Reshaping a minibinder against a Cse3 family protein

The target, a Cse3 family CRISPR-associated protein from Succinivibrionaceae: MPHYLTQIQLTPEIIVKAKITDTYSIHRLVYDQFSKDTTSAESKRILPLWALSAKGAFNRIVILSCEAPQKEVMPCILKNRSSIEFPEKILNAKRCIFKITVNPTVKKEGKIVPIKDFQSVRSWFCEKGIKNGFLVESAIVNDIHADIFTDKHGYKVTINKAEVSGELQVKDQAKFRTAVFDGIGREKAFGCGLLQIIPNE

The starting binder, 77 residues long: SDEELVEERKKKVKRIKKLFRRYLKDDDDQKAIDFYLDSLLDAFNNNDLLEYLEVLQEMFERLKNYPEVRKFVIKFL

Backbone model:
């Protein structure tokens, strides 16, 4: 079953018309790209993974999904959106450059606590790599911040996020494939867990 | 039309490959690097990054040992 990569360039027109103000509004925009058919067991959707790339005047959303995006979307989004089948051959690479946004946490005394220091985030991600079939050869934690927004019920949500980039070596190709398509860690609905890679053999 | 767009992209891919190979043959690494980075930026600015992914990856594989190239590509992830 093919996966799809979709890119949306967030123009000022899209930001205004789609009312993009926070992570919740981006989450809504991402999910609106896909059919809402829930009438069959197979239509229980695996959540699309997404990442907000780049900061500044124009941002880019990258989406990894198990379905192609629908055409019934706002025209300003449609003309700034492109989609391809995921190039599965890149999963055969033995080494990759990567970037990922994660929600790194640790369990302390029965509670889930965010990891907020750079070295501990790096160590946490290296451990995630081992479990997911890859060895982190080098990593830089570029950013750690709290992402705060209001959910659809009016409640405040806080997600501690970290951006990690570096180089990895694939050790178990099947586990690596699963990690790419299923995502790594928590908060996948809100822009975490999408492992972006470029072969670097 | 969609068919005209596909054909235009094929022609552009051919031109990109031809010019890139020429810079490599001339042993002008900096021109090849500059051409790759310009091609990547152009595809991004025209919202064509995914459509040109294959040729951009082919060029990256030739240039990946240059730190300048690796640093720039990470910015576009």
């Amino acid at each position: 079953m093919p996966h799809y990569l979709t890119q949306i360039q967030l123009t000022p027109e899209i930001i205004v018309k789609a009312k993009i103000t926070d992570t919740y509004s981006i989450h809504r925009l991402v999910y609106d790209q896909f059919s809402k058919d829930t009438t069959s067991a197979e239509s229980k959707r695996i959540l699309p993974l997404w990442a907000l790339s780049a900061k500044g005047a124009f941002n880019r959303i990258v989406i990894l999904s198990c379905e192609a995006p629908q055409k019934e979307v706002m025209p300003c989004i449609l003309k700034n959106r492109s989609s391809i089948e995921f190039p599965e051959k890149i999963l055969n690479a033995k080494r990759c450059i990567f970037k990922i946004t994660v929600n790194p946490t640790v369990k302390k005394e029965g509670k889930i606590v965010p990891i907020k220091d750079f070295q501990s985030v790096r160590s946490w991600f290296c451990e995630k790599g081992i479990k997911n079939g890859f060895l982190v050869e080098s990593a830089i934690v570029n950013d750690i911040h709290a992402d705060i927004f209001t959910d659809k019920h009016g409640y405040k949500v806080t997600i501690n996020k970290a951006e990690v980039s570096g180089e990895l070596q694939v050790k178990d190709q099947a586990k690596f494939r699963t990690a790419v398509f299923d995502g790594i860690g928590r908060e996948k609905a809100f822009g975490c867990g999408l492992l972006q890679i470029i072969p670097n053999e | 039309s969609d068919e005209e767009l596909v054909e235009e992209r094929k022609k552009k891919v051919k031109r990109i490959k031809k010019l890139f190979r020429r810079y490599l043959k001339d042993d002008d690494d900096q021109k090849a690097i500059d051409f790759y980075l310009d091609s990547l930026l152009d595809a991004f600015n025209n919202n064509d990054l995914l459509e040109y992914l294959e040729v951009l990856q082919e060029m990256f594989e030739r240039l990946k040992n240059y730190p300048e190239v690796r640093k720039f590509v990470i910015k576009f992830l």

The binder initially lies across the target's strands, meeting hydrophobic Leu5, Ile84, Ile97 and Ile198 and polar Gln7, Arg60 and Lys99. Every structure and outcome here is computed, and none has been checked by experiment. Each trial makes replacements in the best design so far and is judged against it.

Phe44 rests against the target's Arg60, and terminal Leu77 against its Phe98, Lys99 and Ile198. Do Phe44→Met and Leu77→Met predict a stronger binder, a weaker one or no change? Essentially no change, so neither is kept. Met77 also reaches target Gln196 and Ile197, while Met44 only grazes the surface, so gain and loss may cancel.

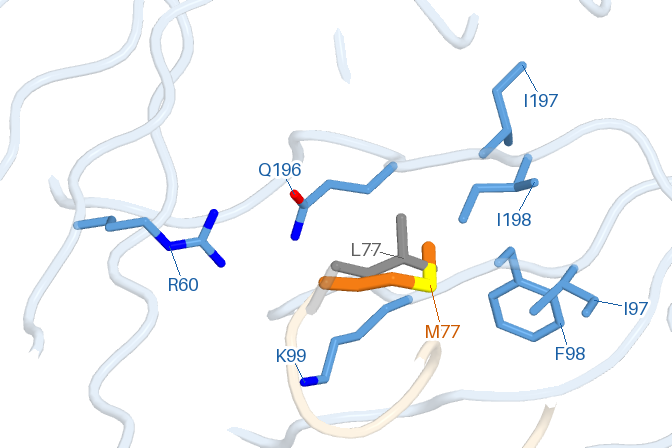
Leu77→Met beside target Phe98, Lys99 and Gln196 to Ile198, with the old side chain gray, the new one orange and target residues blue. In every panel, a dashed line is a polar contact in that particular model; only those that persist from model to model count as bonds in the text.

Glu51 brushes target Ser82, Ile74 contacts target Ile97, and Phe76's backbone hydrogen-bonds to target Arg60. What do Glu51→Met, Ile74→Leu and Phe76→Arg do to predicted affinity? They lower it, and the binder cannot be placed reliably. One possible cause is repulsion between the new arginine and the target's Arg60.

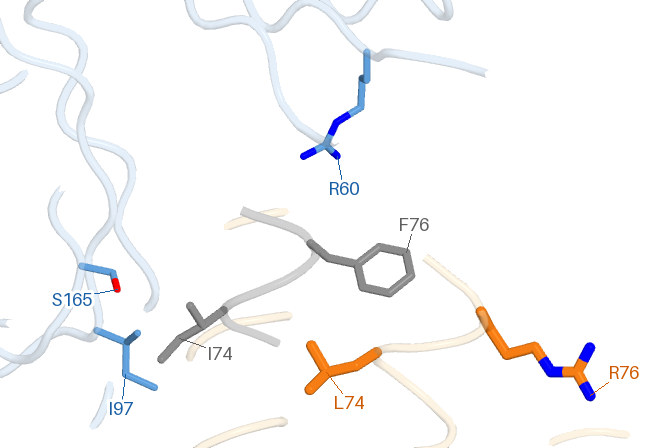
Ile74→Leu and Phe76→Arg overlaid on the earlier pose, near target Arg60 and Ile97.

Leu50, in the third helix, covers target Leu5, Thr6, Gln7 and Ile84. Suppose we introduce Leu50→Phe, with Ile74→Phe and Phe76→Leu near target Ile97 and Arg60. What happens? Binding is predicted to weaken, and the pose is uncertain. All three positions stay hydrophobic, so shape may matter more than greasiness.

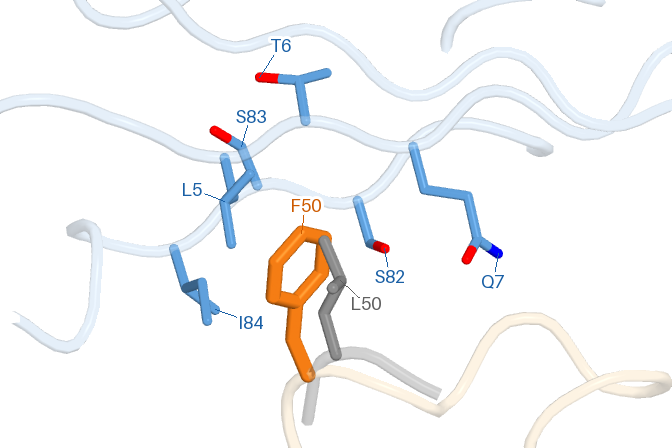
Leu50→Phe overlaid on the earlier pose, near target Leu5, Gln7 and Ile84.

Lys64, in a loop, lies against target Asn200 and Glu201. After Lys64→Leu, plus Phe44→Ile and Leu50→Ile facing target Arg60 and Ile84, does predicted binding fall? Yes, and no dependable pose emerges. Isoleucine branches close to the backbone and may fit these helices poorly, while leucine removes a positive charge beside a target glutamate.

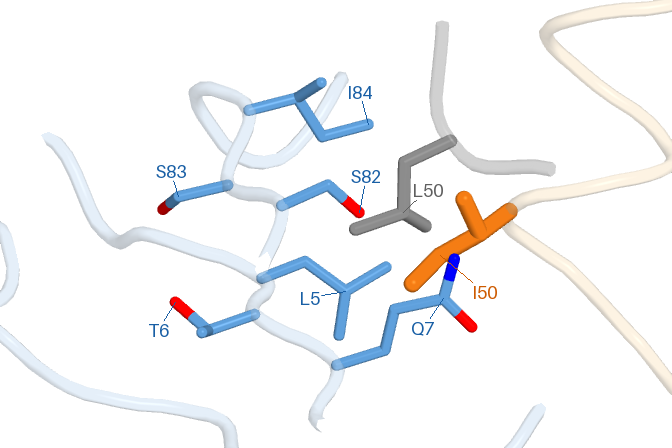
Leu50→Ile beside target Leu5, Gln7 and Ile84.

Asn47 hydrogen-bonds to the target's Gln7 and Asn80 backbone. Combine Asn47→His with Lys64→Pro and Leu77→Arg, which face target Asn200 and Lys99. Is the predicted binder stronger, weaker or unchanged? Weaker, with its position unresolved. Proline may distort the loop, and arginine brings positive charge toward the target's Lys99.

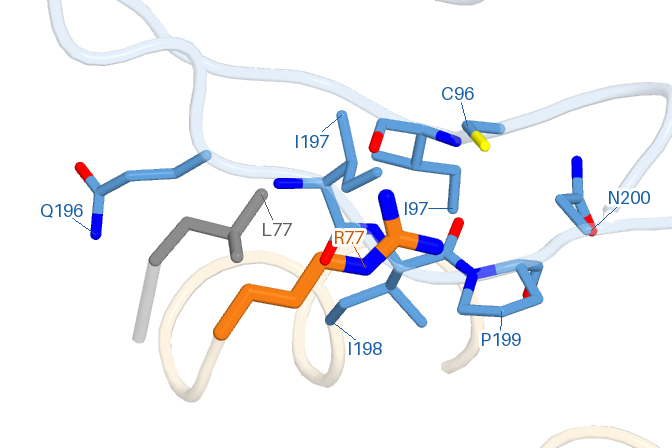
Leu77→Arg overlaid on the earlier pose, near target Ile97 and Gln196 to Asn200.

Val73 touches target Ile198, and Glu51 only skims target Ser82. How do Glu51→Ala and Val73→Met affect predicted affinity? It holds roughly steady, and neither is kept. The pose is unreliable, however, so this is weak evidence that either position tolerates change.

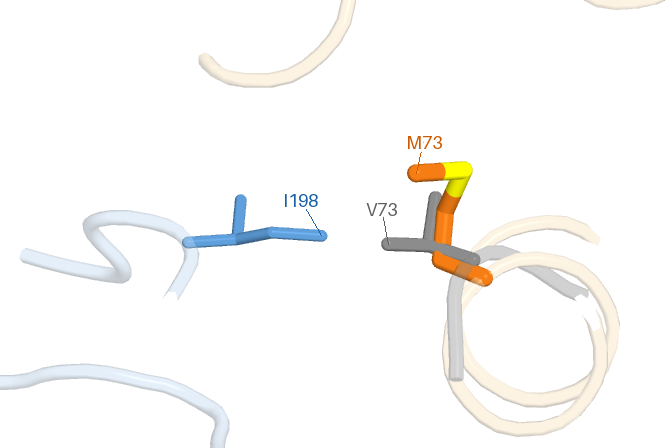
Val73→Met beside target Ile198.

Arg9, in the binder's first helix, has no lasting target contact. What if we make Arg9→Tyr, along with Asn47→Asp and Glu51→Asp by target Gln7 and Ser82? Binding is expected to weaken, and no clear pose forms. Aspartate lacks asparagine's hydrogen-bond donor, which could matter at position 47.

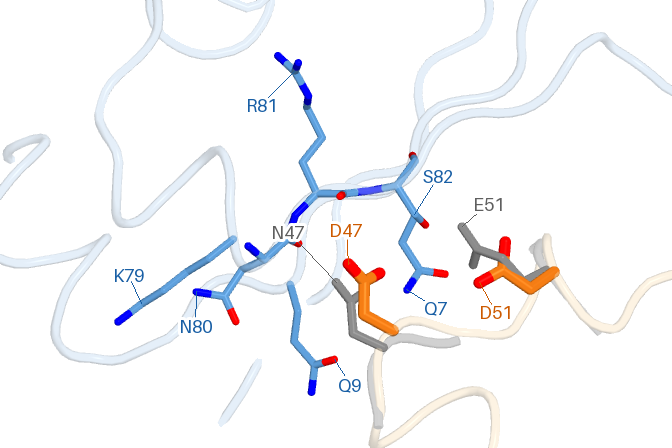
Asn47→Asp and Glu51→Asp overlaid on the earlier pose, near target Gln7, Asn80 and Ser82.

Leu53 grazes target Ile84 and Pro87, while Gln57 hydrogen-bonds to the backbone of target Pro199. Does predicted binding drop after Leu53→Glu and Gln57→Ser? It does, leaving the placement in doubt. Glutamate puts charge beside a nonpolar patch, and serine may be too short to keep the bond.

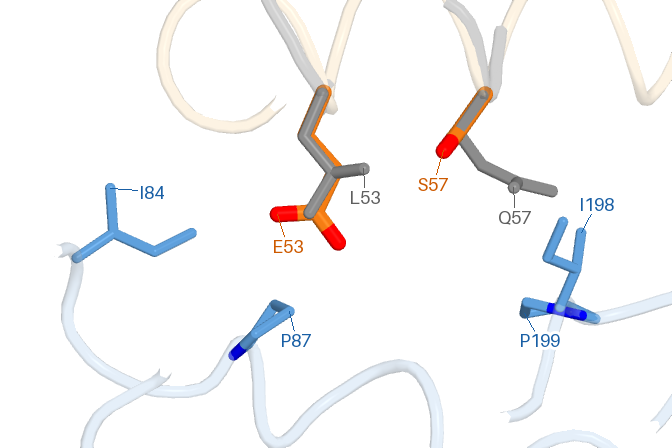
Leu53→Glu and Gln57→Ser overlaid on the earlier pose, near target Ile84, Pro87 and Pro199.

Phe60 lies on target Ile97 and Ile198. Add Phe60→Gln to Asn47→Gln and Leu53→Phe, by target Gln7 and Ile84. Should we expect stronger, weaker or similar binding? The prediction is weaker, without a trustworthy pose. Trading an aromatic ring for an amide plausibly sacrifices hydrophobic contact, though the other replacements may contribute.

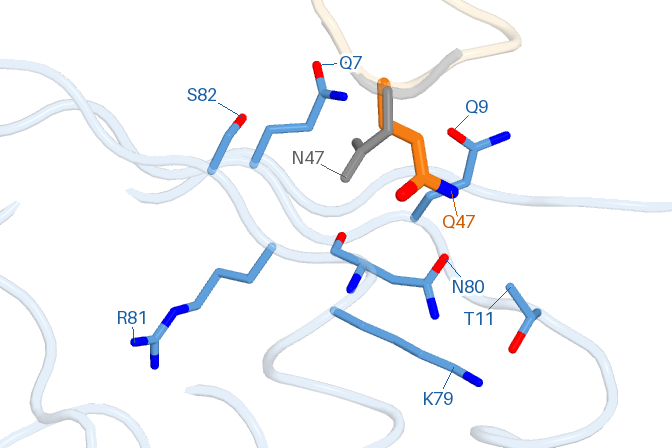
Asn47→Gln overlaid on the earlier pose, near target Gln7, Asn80 and Ser82.

Arg70 leans on target Ile97. What does Arg70→Lys do to predicted affinity alongside Leu50→His and Phe76→Tyr, which face target Ile84 and Arg60? Affinity falls, and the pose is indefinite. Histidine's polar ring may sit badly in leucine's place, but this trial cannot single it out.

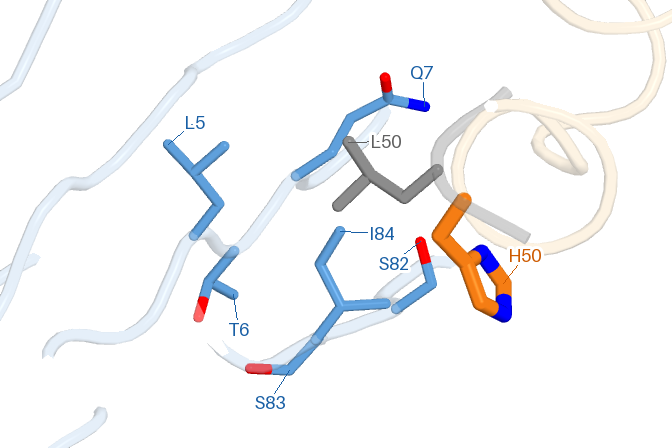
Leu50→His overlaid on the earlier pose, near target Leu5, Gln7 and Ile84.

Arg70 and Ile74 share the target's Ile97 as a partner. Suppose we make Arg70→Phe and Ile74→Asn. How does binding respond? It is predicted to weaken, with no settled placement. Asparagine gives up nonpolar surface and favors helices less, and a phenylalanine nearby may not compensate.

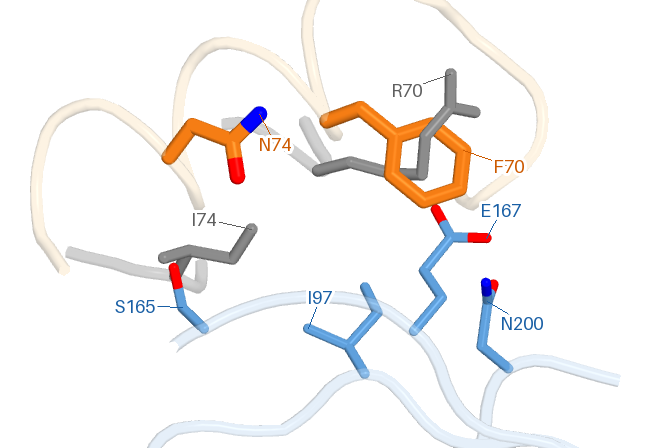
Arg70→Phe and Ile74→Asn overlaid on the earlier pose, near target Ile97 and Ser165.

Phe44 still meets target Arg60, Leu50 the patch around target Leu5 and Ile84, and Leu77 target Phe98 to Lys99 and Ile198. After Phe44→Met, Leu50→Gly and Leu77→Met, does predicted binding go down? No, it rises greatly, and all three are carried forward. The pose shifts. Gly50 hardly meets the target, Met44 settles against target Gln7, Gln9 and Phe58, and Met77 extends to target Gln196 and Ile197. The binder's Asn47 loses its earlier hydrogen bonds, but its first helix engages: Asp2 forms a salt bridge with target Lys79, Leu5 touches target Thr11, and Arg9 bonds to target Gln9.

The methionines alone changed little, so glycine makes the difference in their company. Removing the side chain probably lets the binder reseat, which phenylalanine, isoleucine and histidine would not allow.

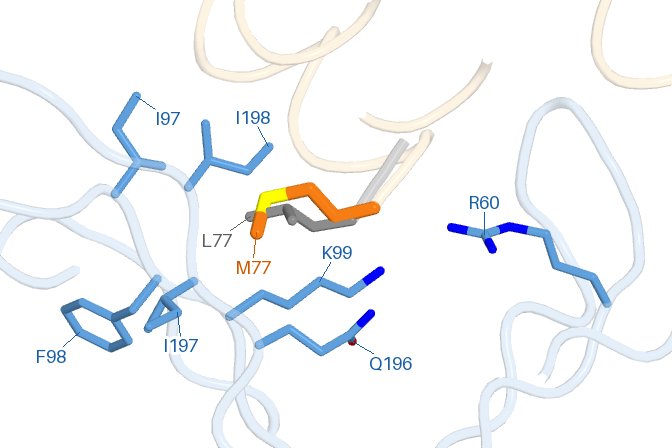
Leu77→Met beside target Arg60, Lys99 and Gln196 to Ile198.

Met44 now contacts target Gln7, Gln9 and Phe58, while Leu56 and Gln57 both touch target Ile198. Do Met44→Ile, Leu56→Ala and Gln57→Phe predict stronger, weaker or unchanged binding? Much weaker. Phe57 reaches target Pro87 and Ile90, but Ala56 loses contact, Ile44 returns to target Arg60, and the first helix's new interactions vanish. The binder seems to slip toward its old seating, so a local gain may come at the cost of the wider interface.

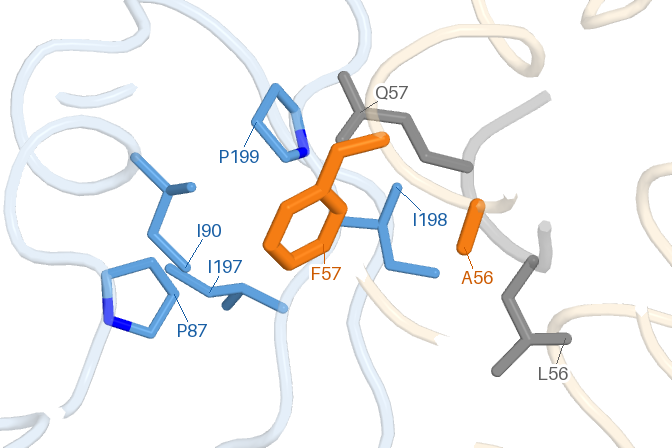
Gln57→Phe and Leu56→Ala beside target Pro87, Ile90, Ile198 and Pro199.

Gly50 just skims target Ile84, and Lys75 brushes target Ser53, Gly56 and Lys99. What do Gly50→Trp and Lys75→Arg do to predicted affinity? They lower it sharply, and the pose becomes unreliable. Arginine preserves the charge, so the likelier cause is tryptophan filling the space that glycine freed.

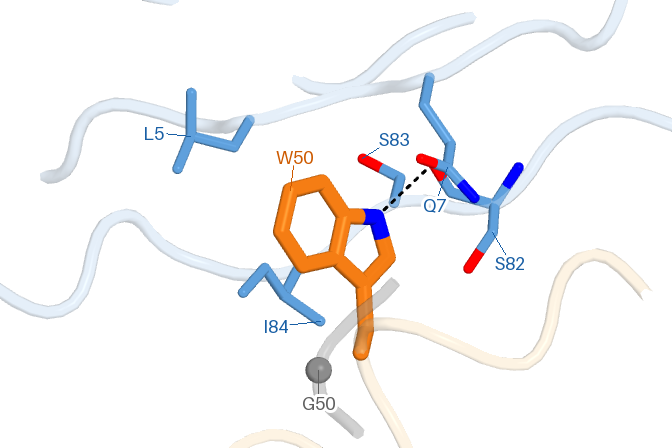
Gly50→Trp beside target Leu5, Gln7 and Ile84.

Arg9 bonds to target Gln9 and rests on target Phe58, while Ile16 touches target Ala57. What would follow from Arg9→Glu and Ile16→Met? Little predicted change, and neither is kept. Glu9 retains the ring contact but loses the bond, and Met16 disengages. Meanwhile the binder's Lys12 bonds to the backbone of target Ala57 and its Leu41 meets target Phe58, perhaps offsetting those losses.

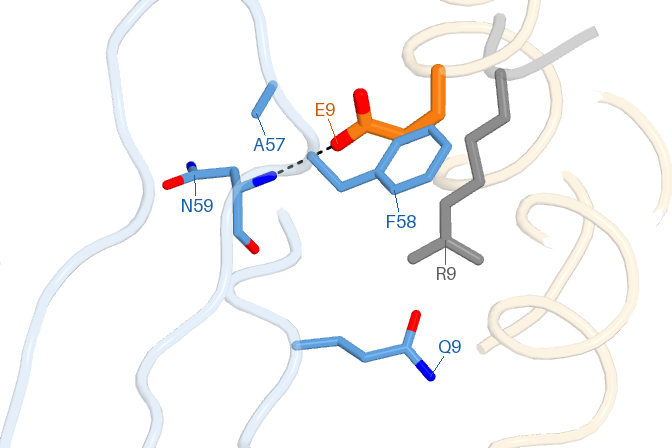
Arg9→Glu beside target Gln9, Ala57 and Phe58.

Lys12 only grazes target Ala57, and Ile33 has no steady target partner. Does predicted binding decline after Lys12→Gln and Ile33→Val? No, it improves, and both are kept. Gln12 hydrogen-bonds to the backbone of target Lys55 and Ala57 and lies against target Phe58. The binder's Arg9 and Leu40 also gain contacts with that loop, though its Tyr52, Leu56 and Arg70 lose some. A neutral amide that both donates and accepts hydrogen bonds suits exposed backbone, making Gln12 the likelier contributor, but Val33 is not tested separately.

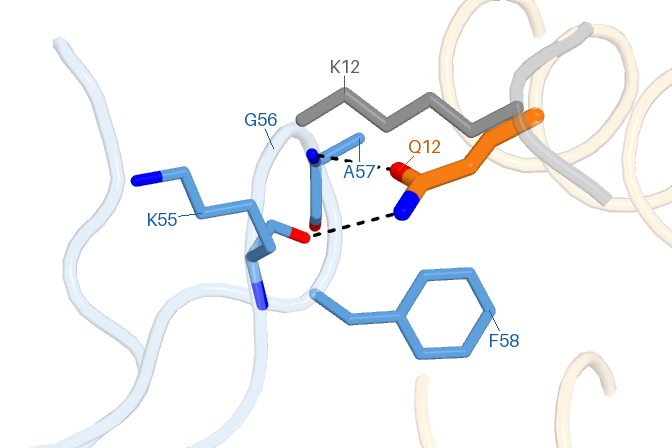
Lys12→Gln beside target Lys55, Ala57 and Phe58.

The best design overall carries Lys12→Gln, Ile33→Val, Phe44→Met, Leu50→Gly and Leu77→Met. It is predicted to bind far better than the start, with a confidently modelled interface.

Its sequence: SDEELVEERKKQVKRIKKLFRRYLKDDDDQKAVDFYLDSLLDAMNNNDLGEYLEVLQEMFERLKNYPEVRKFVIKFM

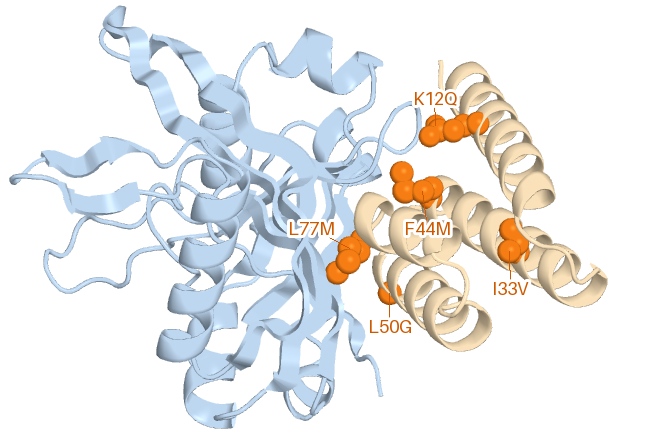
The final complex, with the target pale blue, the binder pale orange and side chains that differ from the start as orange spheres.

What does this target want? The predictions favor surrounding its Phe58 with hydrophobic side chains, here the binder's Val13, Leu40, Leu41, Met44 and Phe76, while Gln12 and Arg9 bond to that loop's backbone. They favor nonpolar cover for the target's strands: Leu49 over target Leu5 and Ile84, Phe60 over target Ile97 and Ile198, and flexible Met77 along target Gln196 to Ile198. The binder's Asn47 supplies an amide for target Gln9, its Asp2 pairs with target Lys79 despite sitting near target Glu13, and the backbone of its residues 74 to 77 bonds to target Ser53, Arg60 and Lys99.

The predictions also favor glycine at binder position 50, at least alongside the methionines. They lean against bulk there, isoleucine at 44, arginine at 76 or 77, and polar residues at 60 or 74, although each of these warnings comes from replacements made in combination.